# Mutational analysis of an antibody Fv against a MoaD/ThiS family protein

Target, a MoaD/ThiS family protein from Pseudomonadota: MSGTIELRAFMGLTDVFKERQWTNPTFFPLDQEVTGAELMAQLDIPMARVEVIFINRLAIAADDAVIQPGDRVALVPPGVPGPHRYLLGFKNRKD

Starting Fv: VH: EVQLVESGGGLVQPGGSLRLSCAASGFTSSVNVYHWVRQAPGKGLEWVARINANIGLIRYADSVKGRFTISADTSKNTAYLQMNSLRAEDTAVYYCARLEVRKAYSSNTLDYWGQGTLVTVSS VL: DIQMTQSPSSLSASVGDRVTITCRASQDLSEGGINYLAWYQQKPGKAPKLLIYWADDLESGVPSRFSGSGSGTDFTLTISSLQPEDFATYYCQQDYSTPVTFGQGTKVEIK

The two are predicted to dock like this:
Amino acid sequence: MSGTIELRAFMGLTDVFKERQWTNPTFFPLDQEVTGAELMAQLDIPMARVEVIFINRLAIAADDAVIQPGDRVALVPPGVPGPHRYLLGFKNRKD
Amino acid sequence: EVQLVESGGGLVQPGGSLRLSCAASGFTSSVNVYHWVRQAPGKGLEWVARINANIGLIRYADSVKGRFTISADTSKNTAYLQMNSLRAEDTAVYYCARLEVRKAYSSNTLDYWGQGTLVTVSS
Amino acid sequence: DIQMTQSPSSLSASVGDRVTITCRASQDLSEGGINYLAWYQQKPGKAPKLLIYWADDLESGVPSRFSGSGSGTDFTLTISSLQPEDFATYYCQQDYSTPVTFGQGTKVEIK
């Protein structure tokens, strides 16, 4: 959808959406490219609460992310299990 | 190149109202977070209000809650502060500030400031 | 609300002196490895200017003689070699939460 992103929150970040009476996922207005930091600023969510942003199912570290209008975006807090943590260096390699 | 210009200050009697404007120009970011900060003559800085116009999120200092209203018109790149029921202790220079985003977000950092506009509340 | 206390309230120093200003927060300002503390410089008749964000990151265009340090509740602004243009009042500010709060300011006089 041009001029928006599909935005989803995980874990404790769902409380932020709930407080704002947003559905999860929600469509959030976005009419130009933004960085992860710019998106978090627009959403008023501290960067420390988001470790990874999934963009169209690809995991990106939040401070490296670039989001376009029309993207499907998921916000992931620190500590959520998954292969993204190994690929992005958030987890100890000891198994 | 970026600029914030406050206007609308002046002399007003206690109980009166004023509306301040903060016109922004030269900003390339679509992040629309504004603050108002005031400084009474010879005193320190006091935060007044904040708006994130992207999501409509607003916060006020307790000292102004119920009397002041912050708003923004993003199509005009302008923030406003409507001040009602003014008191002598509201006398100050009022600064507008706007967030500029870095590699990580902090919405309460006051990156760019205008020149200020003086509000004097006196009989 | 988070109270911010600066020390000293004023100081006089000579050009070339090392100057330190301290700031104490009533609660921990850290989250995710970031300390949410900023420093501002204000010259008479002018708006404040951001010097340092996140306790120790220098804002673009700010001279390298300015530095910040500290973590948690205790923070320091250092001017390594005071210059005549550094005559100003300095404020710390927590940017952790609303209401946003400032220290009371430290006036630096060059003498």

The site centred on target Ala37 to Ala48, with numbering sequential along each chain. Heavy Ile55 rested against hydrophobic target residues Trp22, Phe28 and Leu43, while heavy Tyr105 lay across target Met40, Ala41, Asp44 and Ile45. Heavy Ser30 and Asn52 hydrogen-bonded around target Gln42, and heavy Arg50 formed a salt bridge with target Asp44. All structures were predicted, and each effect came from comparing computed interfaces rather than from measurement.

## 1. Heavy I55F, L99I and V101I

Heavy I55F, L99I and V101I were predicted to be strongly deleterious. No reliable binding arrangement emerged. Phenylalanine may have been too bulky for the hydrophobic patch under heavy Ile55, although enlarging heavy Val101 against target Ala37 and Glu38 could also have contributed.

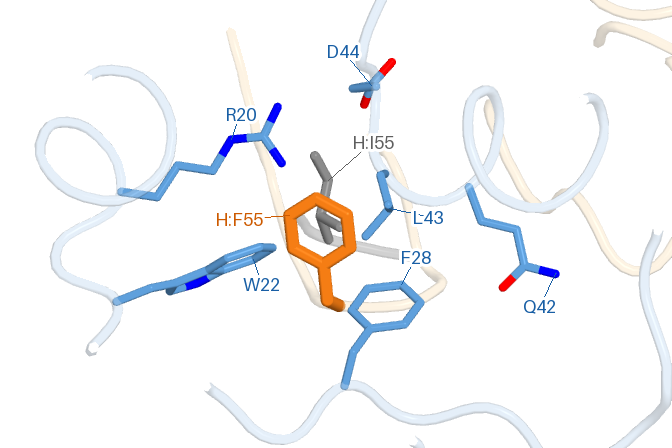
Heavy I55F, with the old side chain gray, the new one orange and target residues, including Trp22, Phe28 and Leu43, blue. The close-ups each come from a single predicted structure, whose polar contacts are dashed; the text goes by what most predictions agree on, which may be fewer bonds.

## 2. Heavy I55T, R102M and K103S

With heavy I55T, R102M and K103S, the modelled interface deteriorated sharply. The Fv could not be placed with confidence. Threonine may have suited the hydrophobic patch poorly, but the mutant also removed positive charges from CDR-H3, including one near target Asp63.

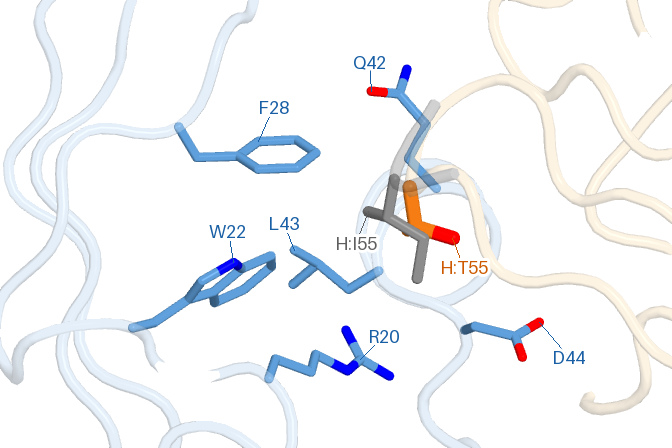
Heavy I55T laid onto the current lead's pose, near target Trp22, Phe28 and Leu43.

## 3. Heavy S30G, I55S and Y105L

Heavy S30G, I55S and Y105L were predicted to impair binding. Heavy Gly30 lost the hydrogen bond to target Gln42, and the small, polar heavy Ser55 no longer covered the hydrophobic patch. Heavy Leu105 made no lasting contact, and heavy Ala104 lost its packing against target Met47.

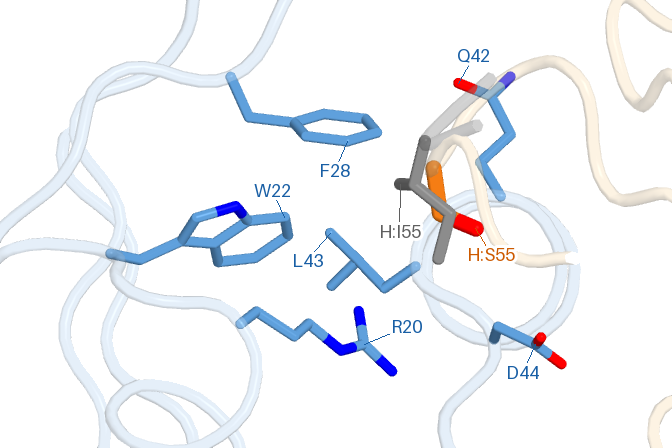
Heavy I55S with target Trp22, Phe28 and Leu43.

## 4. Heavy R102E and S107R, light Y36S

The predicted effect of heavy R102E and S107R with light Y36S was negative. Heavy Arg107 gained a salt bridge to target Asp44, but heavy Tyr105 lost its hydrogen bond to that residue and its packing against target Met40. Heavy Ala104 also left target Met47, and the other mutated positions lost marginal contacts. These losses may have outweighed the gain.

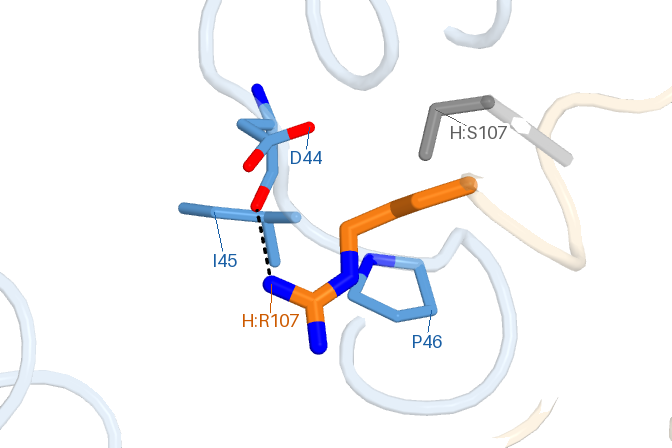
Heavy S107R with target Asp44, Ile45 and Pro46.

## 5. Heavy N54T and K103N, light E31M

After heavy N54T and K103N with light E31M, the modelled interaction became much weaker. In the current lead, heavy Asn54 lay against target Gln42 and light Glu31 against target Ala48. The mutant gave no dependable structure, so the cause remained unresolved.

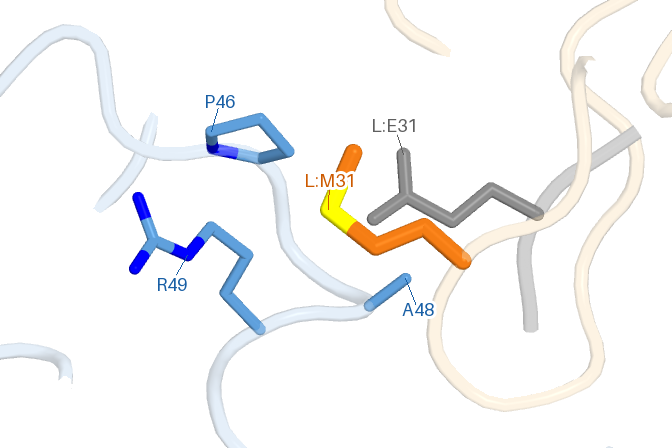
Light E31M with target Pro46, Ala48 and Arg49.

## 6. Heavy S30L, N54Q and K103H

Heavy S30L, N54Q and K103H were predicted to impair binding severely. Placement of the Fv became uncertain. Leucine lacks the hydroxyl with which heavy Ser30 could bond to target Gln42, offering one possible explanation.

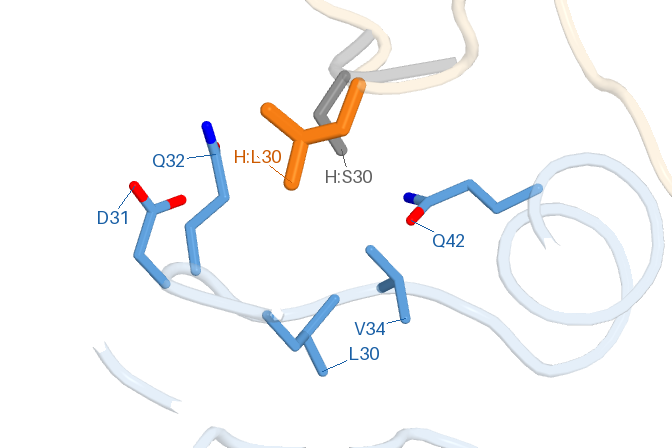
Heavy S30L with target Gln32, Val34 and Gln42.

## 7. Heavy N54D, L99F and Y105F

Heavy N54D, L99F and Y105F had a strongly negative predicted effect. No convincing complex formed in the model. Removing the heavy Tyr105 hydroxyl presumably cost its bond to target Asp44, while the added charge and bulk at the other positions may also have interfered.

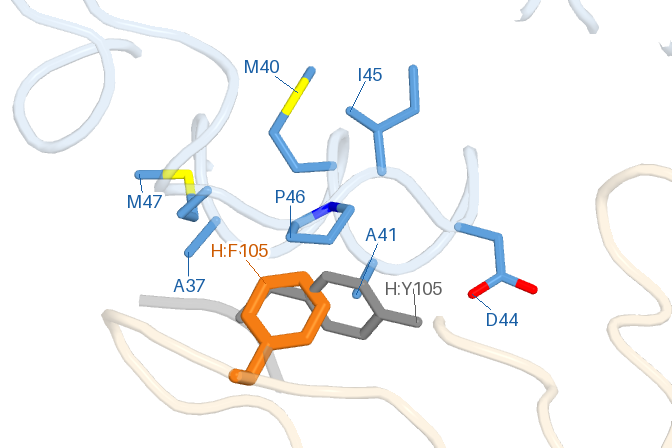
Heavy Y105F with target Met40, Ala41, Asp44 and Ile45.

## 8. Heavy R50A, N52T and Y105G

The modelled interface deteriorated greatly with heavy R50A, N52T and Y105G. The mutant had no well-defined position on the target. It lacked the side chains that had bonded to target Asp44 and the backbone of Ala41 and Gln42, probably removing much of the central anchoring.

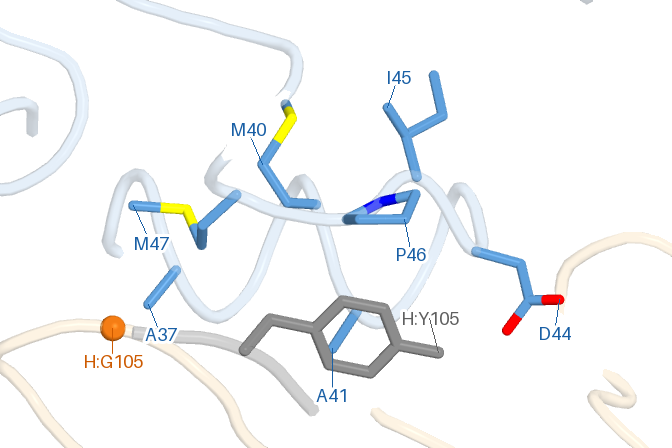
Heavy Y105G laid onto the current lead's pose, near target Met40, Ala41 and Asp44.

## 9. Heavy A104G, light E31D and G32V

Heavy A104G with light E31D and G32V was predicted to be beneficial, and this mutant became the current lead. Light Asp31 formed a salt bridge with target Arg49, while light Val32 took over packing against target Ala48. These gains may have offset the contacts lost between heavy residue 104 and target Met47, and between heavy Tyr105 and target Asp44.

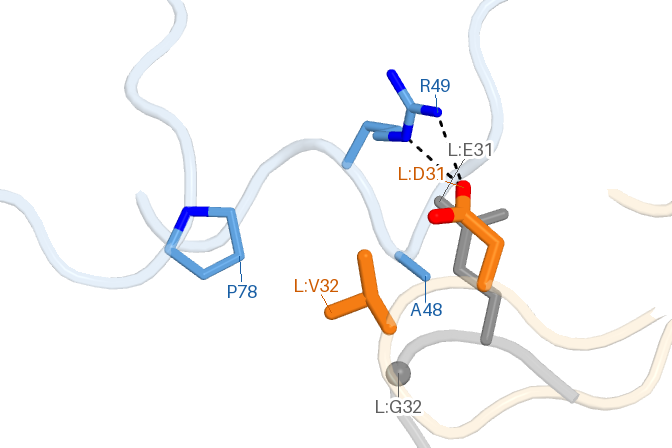
Light E31D and G32V with target Ala48, Arg49 and Pro78.

## 10. Heavy N32Y and L99I, light I34V

Adding heavy N32Y and L99I with light I34V improved the modelled interface, and all three were carried forward. The contacts did not explain why. Heavy residue 32 still made no stable contact, while heavy Ile99 and light Val34, like their predecessors, only grazed target Ala41 and Ala48, respectively.

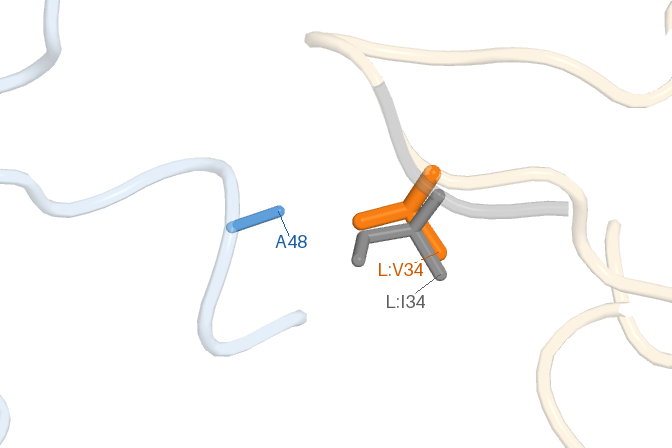
Light I34V with target Ala48.

## 11. Heavy S30F, I55V and L57Y

Heavy S30F, I55V and L57Y weakened the modelled interaction. Heavy Phe30 lay against target Gln32 and kept the backbone hydrogen bond to target Gln42, but lost serine's side-chain bond. Heavy Val55 and Tyr57 retained the same partners. The missing hydroxyl, or valine's smaller hydrophobic surface, may have been responsible.

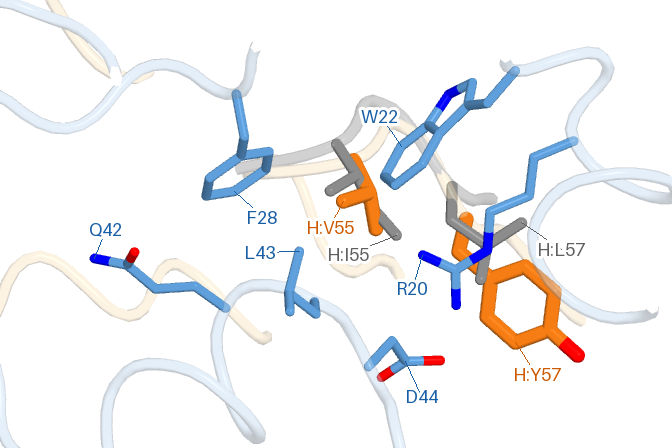
Heavy I55V and L57Y with target Trp22, Phe28, Leu43 and Asp44.

## 12. Heavy L57S and Y105I, light D31G

Heavy L57S and Y105I with light D31G were predicted to be highly deleterious. Heavy Tyr105 had packed broadly and bonded to the backbone of target Met40 and Ile45, whereas isoleucine held no stable contact, perhaps for lack of reach. Heavy Ser57 only brushed target Asp44, and the light-chain salt bridge to target Arg49 disappeared.

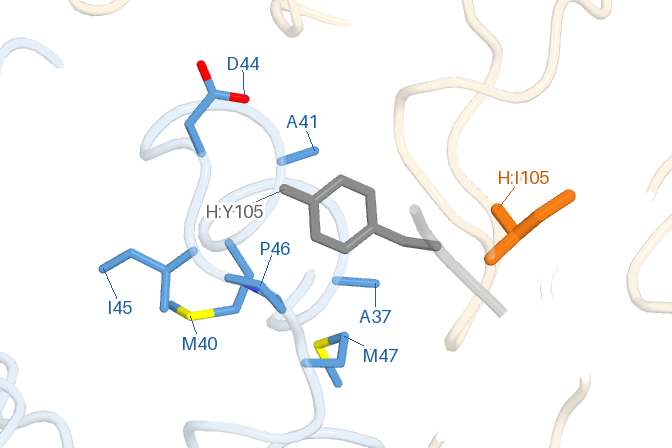
Heavy Y105I with target Met40, Ala41, Ile45 and Met47.

## 13. Heavy E100K, light V32G and D57S

Heavy E100K with light V32G and D57S was predicted to improve binding, giving a new current lead. Heavy Thr28 gained a backbone hydrogen bond to target Gln32, although light Gly32 scarcely reached target Ala48 and heavy Tyr105 lost its bonds to the target backbone. Neither heavy Lys100 nor light Ser57 made steady contact, but the more positive net charge may have suited this acidic site.

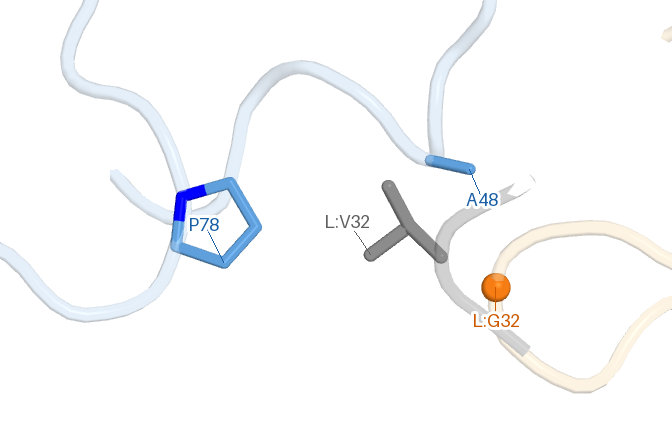
Light V32G with target Ala48 and Pro78.

## 14. Heavy S30R, N52Y and L57V

For heavy S30R, N52Y and L57V, the predicted effect was strongly negative. The model yielded no trustworthy arrangement. Heavy Ser30 and Asn52 had supplied hydrogen bonds around target Ala41, Gln42 and Asp44, a network that much larger side chains probably could not preserve.

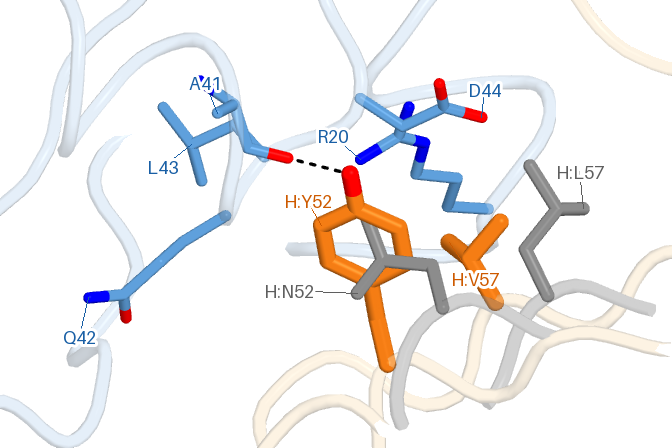
Heavy N52Y and L57V with target Ala41, Gln42 and Asp44.

## 15. Heavy K100E and N108Q, light G32V

Heavy K100E and N108Q with light G32V were predicted to impair binding. Light Val32 again packed against target Ala48, but heavy Thr28 lost its bond to target Gln32, and heavy Lys103 its salt bridge to target Asp64. This partial reversal of mutant 13 fitted a preference for positive charge without isolating it.

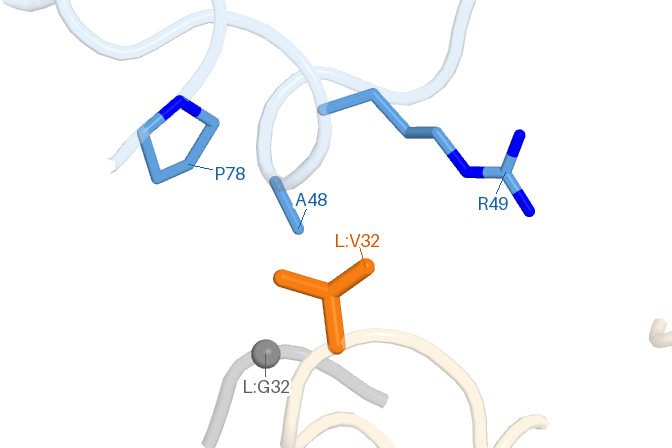
Light G32V with target Ala48, Arg49 and Pro78.

## Final design and target preferences

Mutant 13 was the best design, with a confidently modelled interface and far better predicted binding than the starting Fv. It carried heavy N32Y, L99I, E100K and A104G, and light E31D, I34V and D57S.

Final Fv: VH: EVQLVESGGGLVQPGGSLRLSCAASGFTSSVYVYHWVRQAPGKGLEWVARINANIGLIRYADSVKGRFTISADTSKNTAYLQMNSLRAEDTAVYYCARIKVRKGYSSNTLDYWGQGTLVTVSS VL: DIQMTQSPSSLSASVGDRVTITCRASQDLSDGGVNYLAWYQQKPGKAPKLLIYWADSLESGVPSRFSGSGSGTDFTLTISSLQPEDFATYYCQQDYSTPVTFGQGTKVEIK

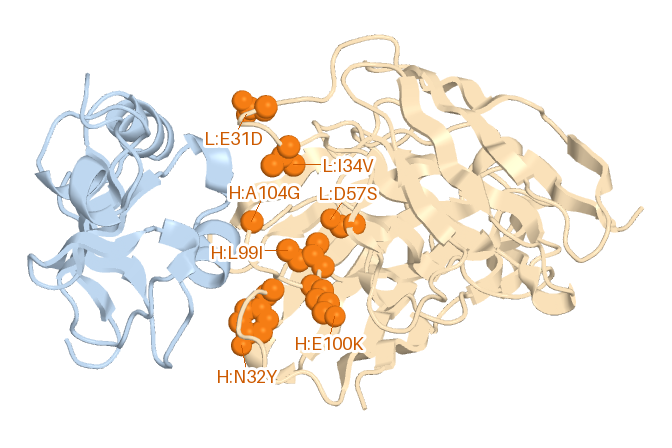
The final complex, with the target pale blue, the Fv pale orange and side chains that differ from the start as orange spheres.

The predictions favored an interface carried by the heavy chain. Its polar core used compact hydrogen-bonding side chains, heavy Ser30, Asn52 and Asn54, around target Gln42, with heavy Arg50 balancing target Asp44. Aliphatic heavy Ile55 covered target Trp22, Phe28 and Leu43, and heavy Val31, Leu57 and Val101 added packing. Aromatic heavy Tyr105 spanned target Ala37, Ala41 and Met47, while positive heavy Lys103 and the backbone of heavy Gly104 engaged target Asp64 and Asp63.

Because mutations always came in groups, individual preferences remained inferences. Overall, the predictions favored less negative charge around the interface and a conserved core. They argued against resizing heavy Ser30, Asn52 or Ile55, replacing heavy Lys103 or Tyr105, and adding a contact at the expense of established ones.